An isoleucine on an exposed strand, with binder phenylalanines resting against it, is the landmark of this site on a bacterial OmpA-like domain-containing protein. The binder, a 71-residue minibinder, meets the target's strands and nearby helices with an N-terminal loop, two helices and the loop between them. Every structure and every effect on binding here is a computational prediction, not a measurement.

Target sequence: MMLAAQAVHFDYDSAEVRPTDTVRMELVARYLNAQPTFYLLVEGHCDERGTEQYNLTLGQRRAQSVRDALMKFGISPERVQTISYGEKVPVIASSDEVSYEENRRGEFVVYRPTEATSPAPTPVIVP

Starting binder: MIKELTPEKIEDMLAYYLEMYEQGFPLTPEELRFFRRLLAERNGGDFDDDDDDDEAFFALVRAVLARRAAR

Backbone model:
Amino acid sequence: MMLAAQAVHFDYDSAEVRPTDTVRMELVARYLNAQPTFYLLVEGHCDERGTEQYNLTLGQRRAQSVRDALMKFGISPERVQTISYGEKVPVIASSDEVSYEENRRGEFVVYRPTEATSPAPTPVIVP
Amino acid sequence: MIKELTPEKIEDMLAYYLEMYEQGFPLTPEELRFFRRLLAERNGGDFDDDDDDDEAFFALVRAVLARRAAR
């Protein structure tokens, strides 16, 4: 079994979910539908260009766009929480275009609000 | 990848948002309610949906983080 949920990525200064990430978004939604007690946290991230305040807000908009996309696949909005780290948590702490591309992302974290320490079950996704 | 929300992850997130709050960065009400709910669930305390006193909340966050640092 493979976990298909991966980070989604954004173009420079954009909060629009790329069409190429639609398959990934659908797989995340199918996982949540198979696990009705799970909630999803979407973490928005930016590369370092711009002010910290601007990037905190951009990360918030990116995470909201991912949540909106998941709603199109039938996920109730209350099951998806968004947060932003702005530019503060890079995947790659370099100032080149490869690093910027990797850092412009939305990541997924699962949780169950009534079990603060319990790990999420391993997802089973069969295309 | 899908990650887990562990107690350590929650405390790391709270530390980051405390820093953002102290710098005056814009935090959304939805984000703050999320963290209020998470902290209440961890501590077994009551969650007050009407509580909008952010300074009181982050004072509690500071106390939680101080206990972690004392370990």

Each trial makes its replacements in the binder and is compared with the best design so far, initially the starting one.

Trial 1. Binder Met13, in the first helix, packs against target Leu41. If we introduce Met13Leu, should we expect the binder to improve?

Result: No, expect no meaningful change. Leucine keeps the Leu41 contact, although the pose shifts and the hydrogen bonds to the target backbone rearrange. Either hydrophobic side chain seems to serve, and methionine stays.

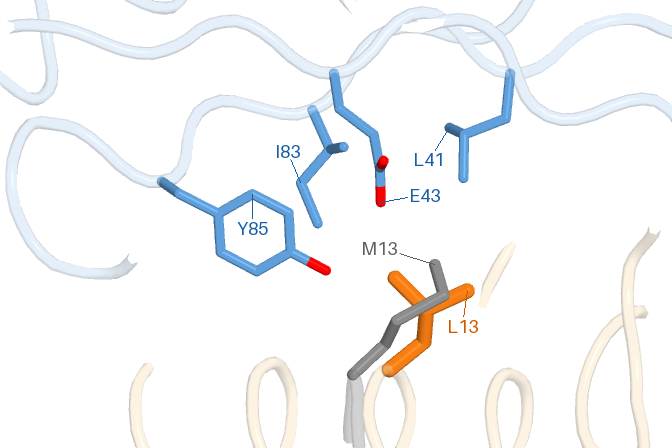
Met13Leu near target Leu41 and Ile83, with the old side chain gray, the new one orange and target residues blue. The close-ups each come from a single predicted structure, whose polar contacts are dashed; the text counts only contacts that most of the models share.

Trial 2. Binder Leu5, in the N-terminal loop, rests on target Val109 and Tyr111 and forms a backbone hydrogen bond with Val110. Is Leu5Arg predicted to be affinity-enhancing, affinity-reducing or affinity-neutral?

Result: Affinity-reducing, by a large predicted margin. The variant cannot be placed reliably on the target, so its contacts are unknown. A charged side chain probably suits this hydrophobic patch poorly.

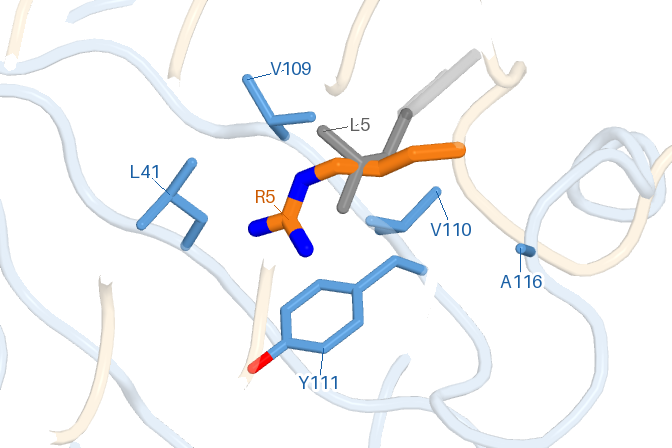
Leu5Arg laid onto the earlier design's pose, beside target Val109, Val110 and Tyr111.

Trial 3. In the binder's second helix, Glu30 forms a salt bridge with target Arg67, while Phe34 lies against target Leu41, Gln81, Ile83 and Tyr111. Does Glu30Asp with Phe34Ala weaken predicted binding?

Result: Yes, it does, and no dependable pose emerges. Aspartate has a shorter reach and alanine lacks the ring, so either replacement could be responsible.

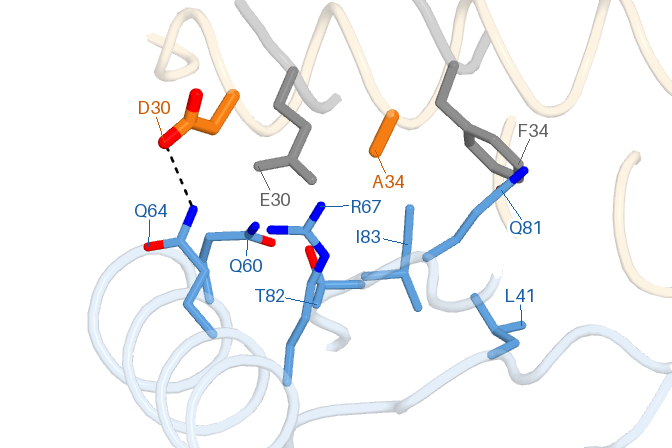
Glu30Asp and Phe34Ala with target Leu41, Arg67, Gln81 and Ile83.

Trial 4. Binder Phe25, between the helices, touches target Glu52 and Leu56. Binder Glu31, in the second helix, packs on target Gln60 and Ile83 and hydrogen-bonds to Gln60 and the Ser84 backbone. Does the Phe25Lys, Glu31Phe variant gain or lose predicted affinity?

Result: It loses predicted affinity, and its placement is uncertain. Putting a charge where a ring packed, or a ring where a polar group bonded, could each explain this.

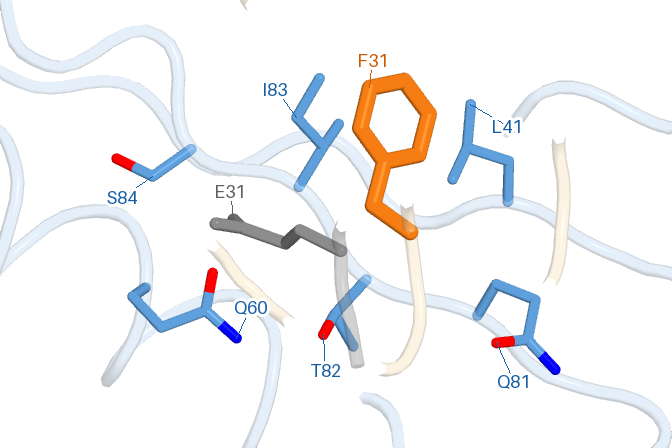
Glu31Phe near target Gln60, Ile83 and Ser84.

Trial 5. Binder Gln23, in the first helix, only grazes target Glu52. Does Gln23Lys hurt predicted binding?

Result: No, it helps greatly, and this becomes the best design so far. Lysine lies against Glu52 and forms a salt bridge with it. That pairing of opposite charges likely outweighs the loss of binder Glu31's hydrogen bond to the target Ser84 backbone.

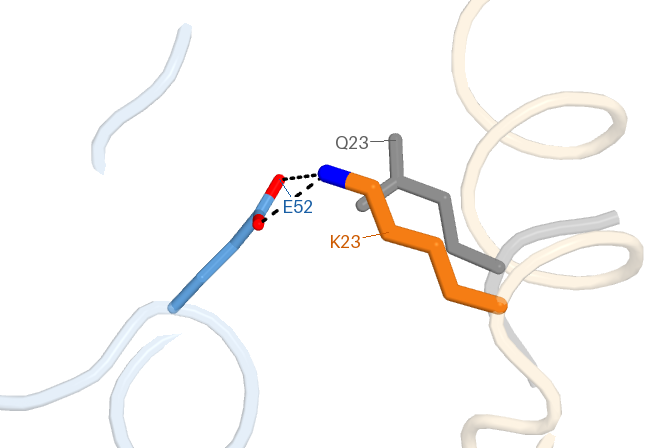
Gln23Lys beside target Glu52.

Trial 6. Binder Arg37, in the second helix, makes only glancing contact with target Thr117 and Ser118. Could you say whether Arg37Ser is expected to improve or spoil binding?

Result: It is expected to spoil it, so arginine stays. Serine just brushes target Ala116. Such faint contacts do not explain the decline.

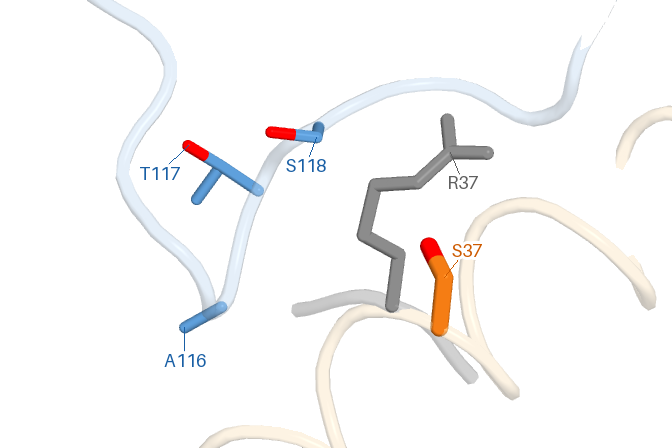
Arg37Ser near target Ala116, Thr117 and Ser118.

Trial 7. Binder Leu5 sits on target Val109 and Tyr111, its backbone bonded to Val110. Binder Glu19, in the first helix, forms a salt bridge with target Lys88 but also lies near the like-charged Glu52. If we introduce Leu5Met and Glu19Gln, should we expect improvement?

Result: No, expect a decline. Met5 packs on target Leu41 and Tyr111 but gives up Val109 and the backbone bond, and binder Ile2 comes away from target Tyr31 and Val110. Gln19 has no lasting target contact. A loosened loop or the missing salt bridge may be the cause.

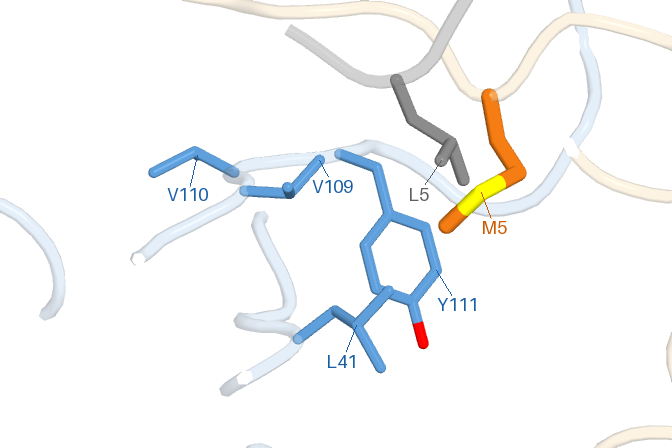
Leu5Met among target Leu41, Val109, Val110 and Tyr111.

Trial 8. Binder Met20, in the first helix, packs against target Leu56. Would you predict Met20Gln to enhance affinity, reduce it or leave it alone?

Result: It is predicted to reduce affinity. Glutamine still reaches Leu56, but binder Tyr16 leaves that residue and binder Glu19 loses its salt bridge with target Lys88. A polar amide is probably a poorer neighbour for leucine than methionine is.

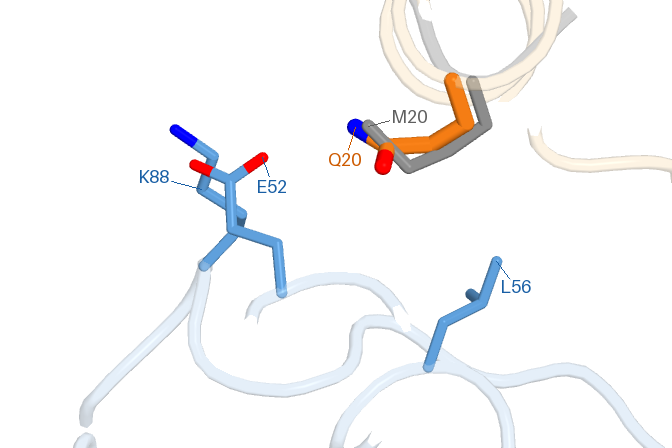
Met20Gln with target Glu52, Leu56 and Lys88.

Trial 9. Binder Tyr16, in the first helix, packs on target Leu56, Tyr85 and Lys88 and hydrogen-bonds to the Tyr85 backbone. Binder Glu31 hydrogen-bonds to target Gln60. Does Tyr16Phe with Glu31Asn weaken predicted binding?

Result: No, it strengthens predicted binding, and both replacements join the best design so far. Phe16 keeps the ring's packing without the hydrogen bond, while Asn31 bonds to the target Thr82 backbone instead of Gln60. A less polar ring may suit Leu56, or a short neutral amide may fit the strand better, but neither can be credited alone.

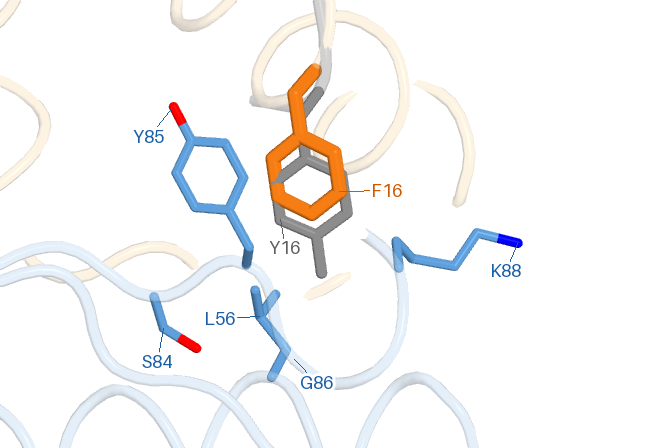
Tyr16Phe against target Leu56, Tyr85 and Lys88.

Trial 10. Binder Ile2, in the N-terminal loop, touches target Tyr31 and Val110. Does the Ile2Met variant gain or lose predicted affinity?

Result: It gains predicted affinity and becomes the best design so far. Methionine keeps those partners and adds target Val28, while binder Arg37 loses its packing on target Thr117. The longer, flexible chain probably fills this hydrophobic recess more fully.

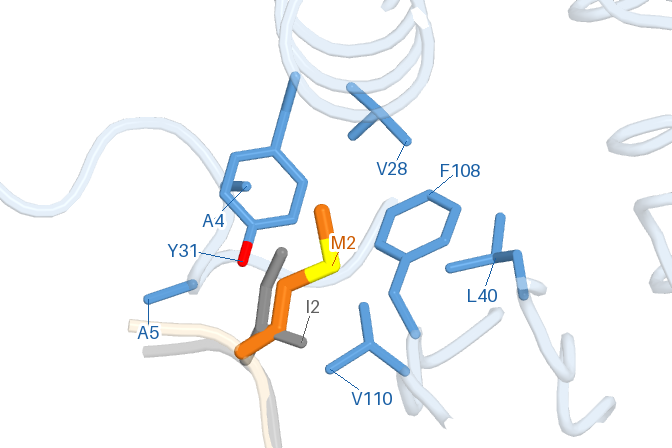
Ile2Met among target Val28, Tyr31 and Val110.

Trial 11. Binder Phe25 now covers target Glu52, Gln53 and Leu56, while Arg71, at the binder's C-terminus, has no lasting target contact. Does Phe25Asn with Arg71Gln hurt predicted binding?

Result: Yes, it hurts, and neither is kept. Asn25 reaches only Leu56, and binder Pro26 and Thr28 lose their contacts with target Gln53 and Gln60, respectively. Gln71 stays clear of the target, making the lost ring the likelier cause.

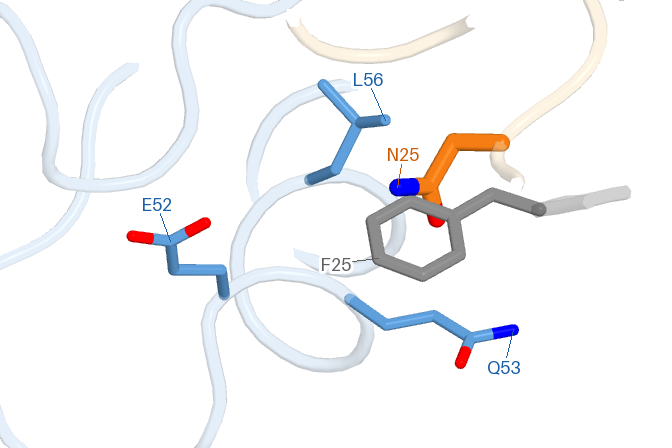
Phe25Asn beside target Glu52, Gln53 and Leu56.

Trial 12. Binder Lys3, in the N-terminal loop, forms a salt bridge with target Glu107, packs on Val109 and shares a backbone hydrogen bond with Val110. Is Lys3Gln expected to improve or spoil binding?

Result: It seems to do neither in the prediction, so lysine stays. Glutamine hydrogen-bonds to Glu107 and keeps the other contacts, suggesting that a positive charge is optional here.

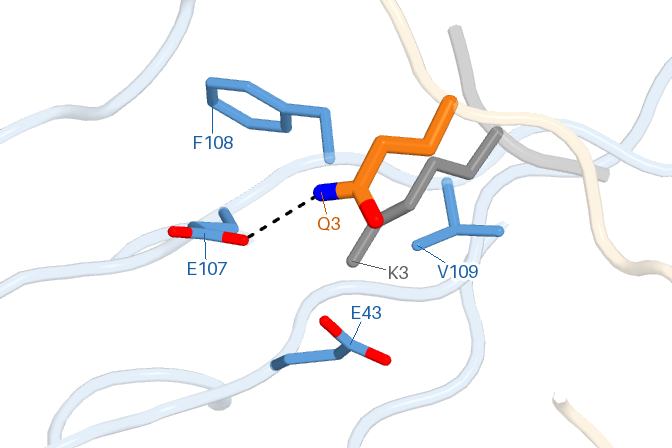
Lys3Gln near target Glu107 and Val109.

Trial 13. Binder Lys3 still pairs with target Glu107 and lies along Val109 and Val110, and binder Arg71 has no steady partner on the target. If we introduce Lys3Gln and Arg71Gln together, should we expect improvement?

Result: No, expect no meaningful change, and neither is kept. Gln3 again hydrogen-bonds to Glu107, and Gln71 makes no lasting contact. Position 71 appears to matter little.

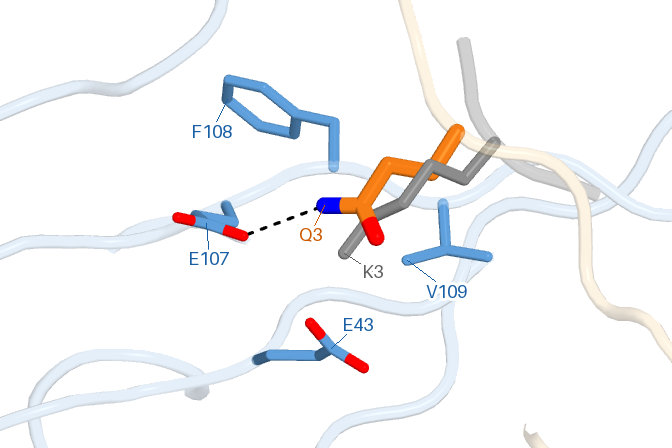
Lys3Gln with target Glu43, Glu107 and Val109.

Trial 14. Binder Phe25 rests on target Glu52, Gln53 and Leu56. Is Phe25Asn alone predicted to be affinity-enhancing, affinity-reducing or affinity-neutral?

Result: Affinity-reducing, in the prediction. Asparagine again keeps only Leu56, binder Pro26 and Thr28 lose their packing, and binder Phe35 leaves target Ile83. A new contact between binder Glu41 and target Thr114 does not make up for this. The ring likely seats the connecting loop against the target helix, and its loss is enough to account for trial 11.

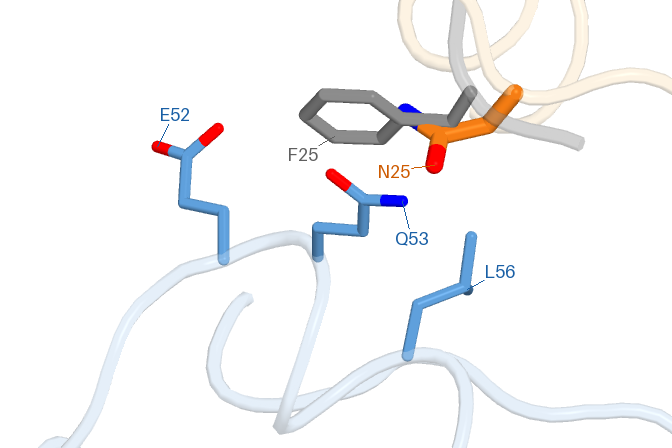
Phe25Asn with target Glu52, Gln53 and Leu56.

Trial 15. Binder Lys3 pairs with target Glu107. Binder Glu30 forms a salt bridge with target Arg67 and hydrogen-bonds to both the side chain and backbone of Thr82. Does Lys3Glu with Glu30Gly weaken predicted binding?

Result: Yes, severely. Glu3 keeps its packing and backbone bond but brings negative charge close to target Glu43 and Glu107. Gly30 loses the glutamate's partners and only skims target Val126, and binder Met2 leaves target Val28. Since neutral glutamine is tolerated at position 3, repulsion there, the missing Glu30 side chain or both probably explain the drop.

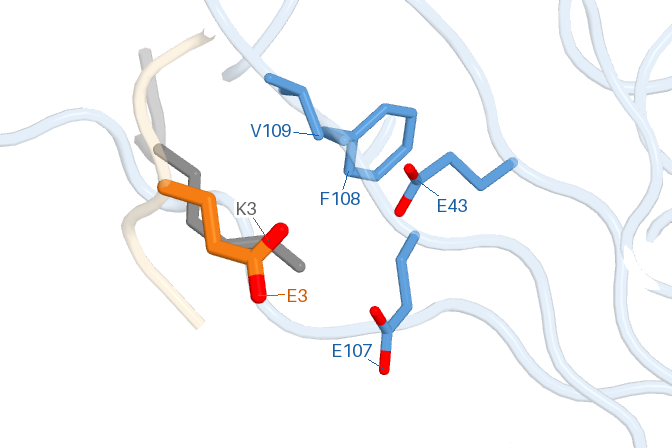
Lys3Glu near target Glu43 and Glu107.

Trial 16. Binder Asp12, in the first helix, has no steady contact with the target. Does the Asp12Lys variant gain or lose predicted affinity?

Result: Neither; predicted affinity is conserved, and aspartate stays. Lysine also finds no partner, which probably explains why reversing the charge matters so little. Binder Met2 loses touch with target Val28 here too, so that contact alone may not explain the gain in trial 10.

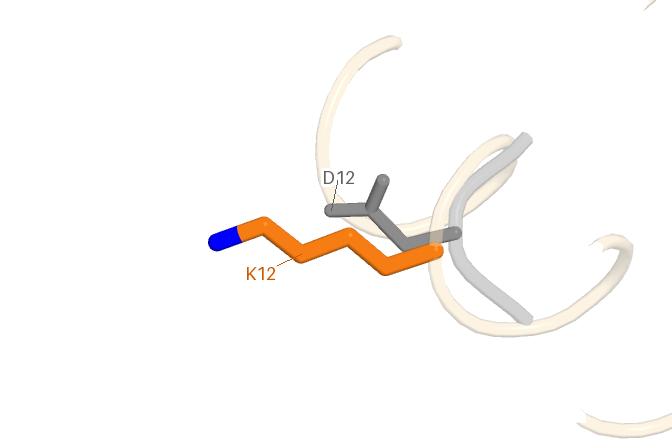
Asp12Lys, with no target residue close enough to be drawn.

Trial 17. Binder Phe16 packs on target Leu56, Tyr85 and Lys88, and binder Phe25 on target Glu52, Gln53 and Leu56. Does Phe16Trp with Phe25Gly hurt predicted binding?

Result: Yes, it hurts badly. Trp16 keeps its neighbours and adds a hydrogen bond to the target Ser84 backbone, but binder Tyr17 loses its own bond there. Gly25 has no lasting contact, the pose shifts and binder Met13 leaves target Ile83. Losing the ring at 25 fits the earlier declines, though tryptophan's bulk may contribute.

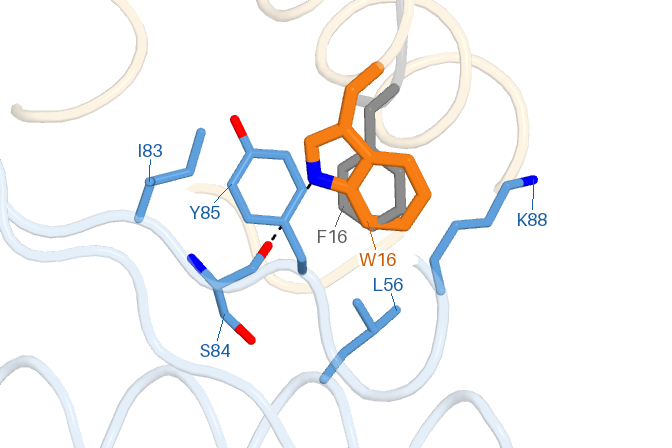
Phe16Trp near target Leu56, Ser84, Tyr85 and Lys88.

Trial 18. Binder Phe34 spans target Leu41, Gln81, Ile83 and Tyr111. Would you expect Phe34Ile to improve or spoil binding?

Result: It is predicted to spoil it by a wide margin. Isoleucine retains Gln81 and Tyr111 but misses Leu41 and Ile83. Being hydrophobic is apparently not enough: the broad ring seems necessary to reach across these strands.

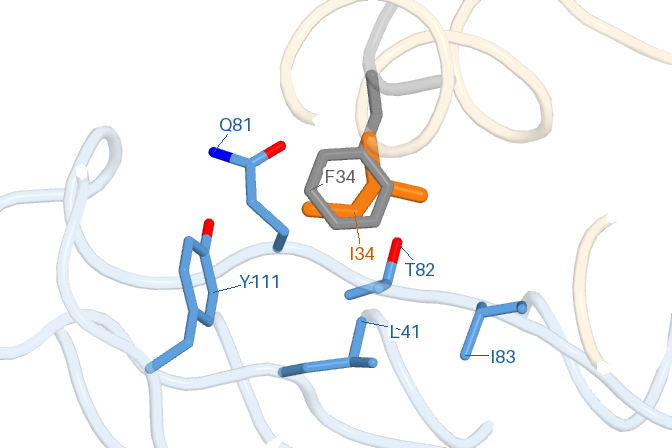
Phe34Ile among target Leu41, Gln81, Ile83 and Tyr111.

The best design overall comes from trial 10 and carries Ile2Met, Tyr16Phe, Gln23Lys and Glu31Asn. It is predicted to bind far better than the starting design, with a confidently modelled interface.

Final binder: MMKELTPEKIEDMLAFYLEMYEKGFPLTPENLRFFRRLLAERNGGDFDDDDDDDEAFFALVRAVLARRAAR

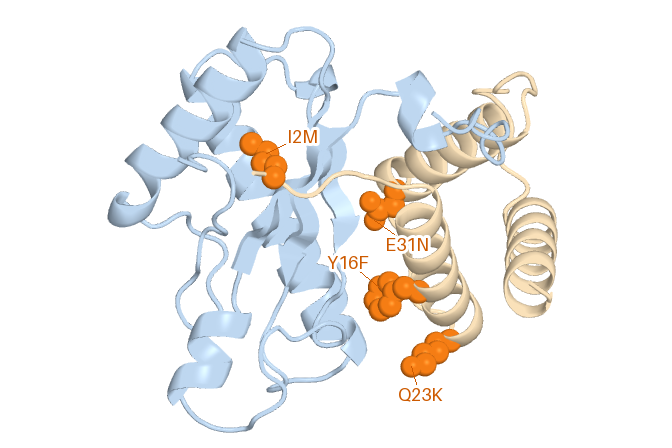
The whole final complex, with the target pale blue, the binder pale orange and side chains that differ from the start as orange spheres.

The predictions favor a binder that covers the target's hydrophobic surfaces with well-fitting side chains. Over target Leu41, Ile83 and Tyr111, they favor phenylalanine at binder position 34, with methionine or leucine at 13. Around target Leu56, they favor phenylalanine at 25 and methionine at 20. In the N-terminal loop, methionine at 2 suits target Tyr31 and Val110, and leucine at 5 suits Val109 and Tyr111, with the binder backbone bonded to Val110.

Among polar contacts, the clearest predicted gain comes from lysine at binder position 23, facing target Glu52. Position 3 accepts lysine or glutamine opposite target Glu107. Phenylalanine at 16 and asparagine at 31 are favored as a pair. Glutamate at 30, facing target Arg67 and Thr82, looks worth keeping, though it is never replaced alone, as does arginine at 37, for unclear reasons. Positions 12 and 71 tolerate the replacements tried.

The predictions argue against shrinking the rings at 25 and 34, putting arginine at 5 or glutamine at 20 and, less certainly, placing an acidic residue next to target Glu43 and Glu107.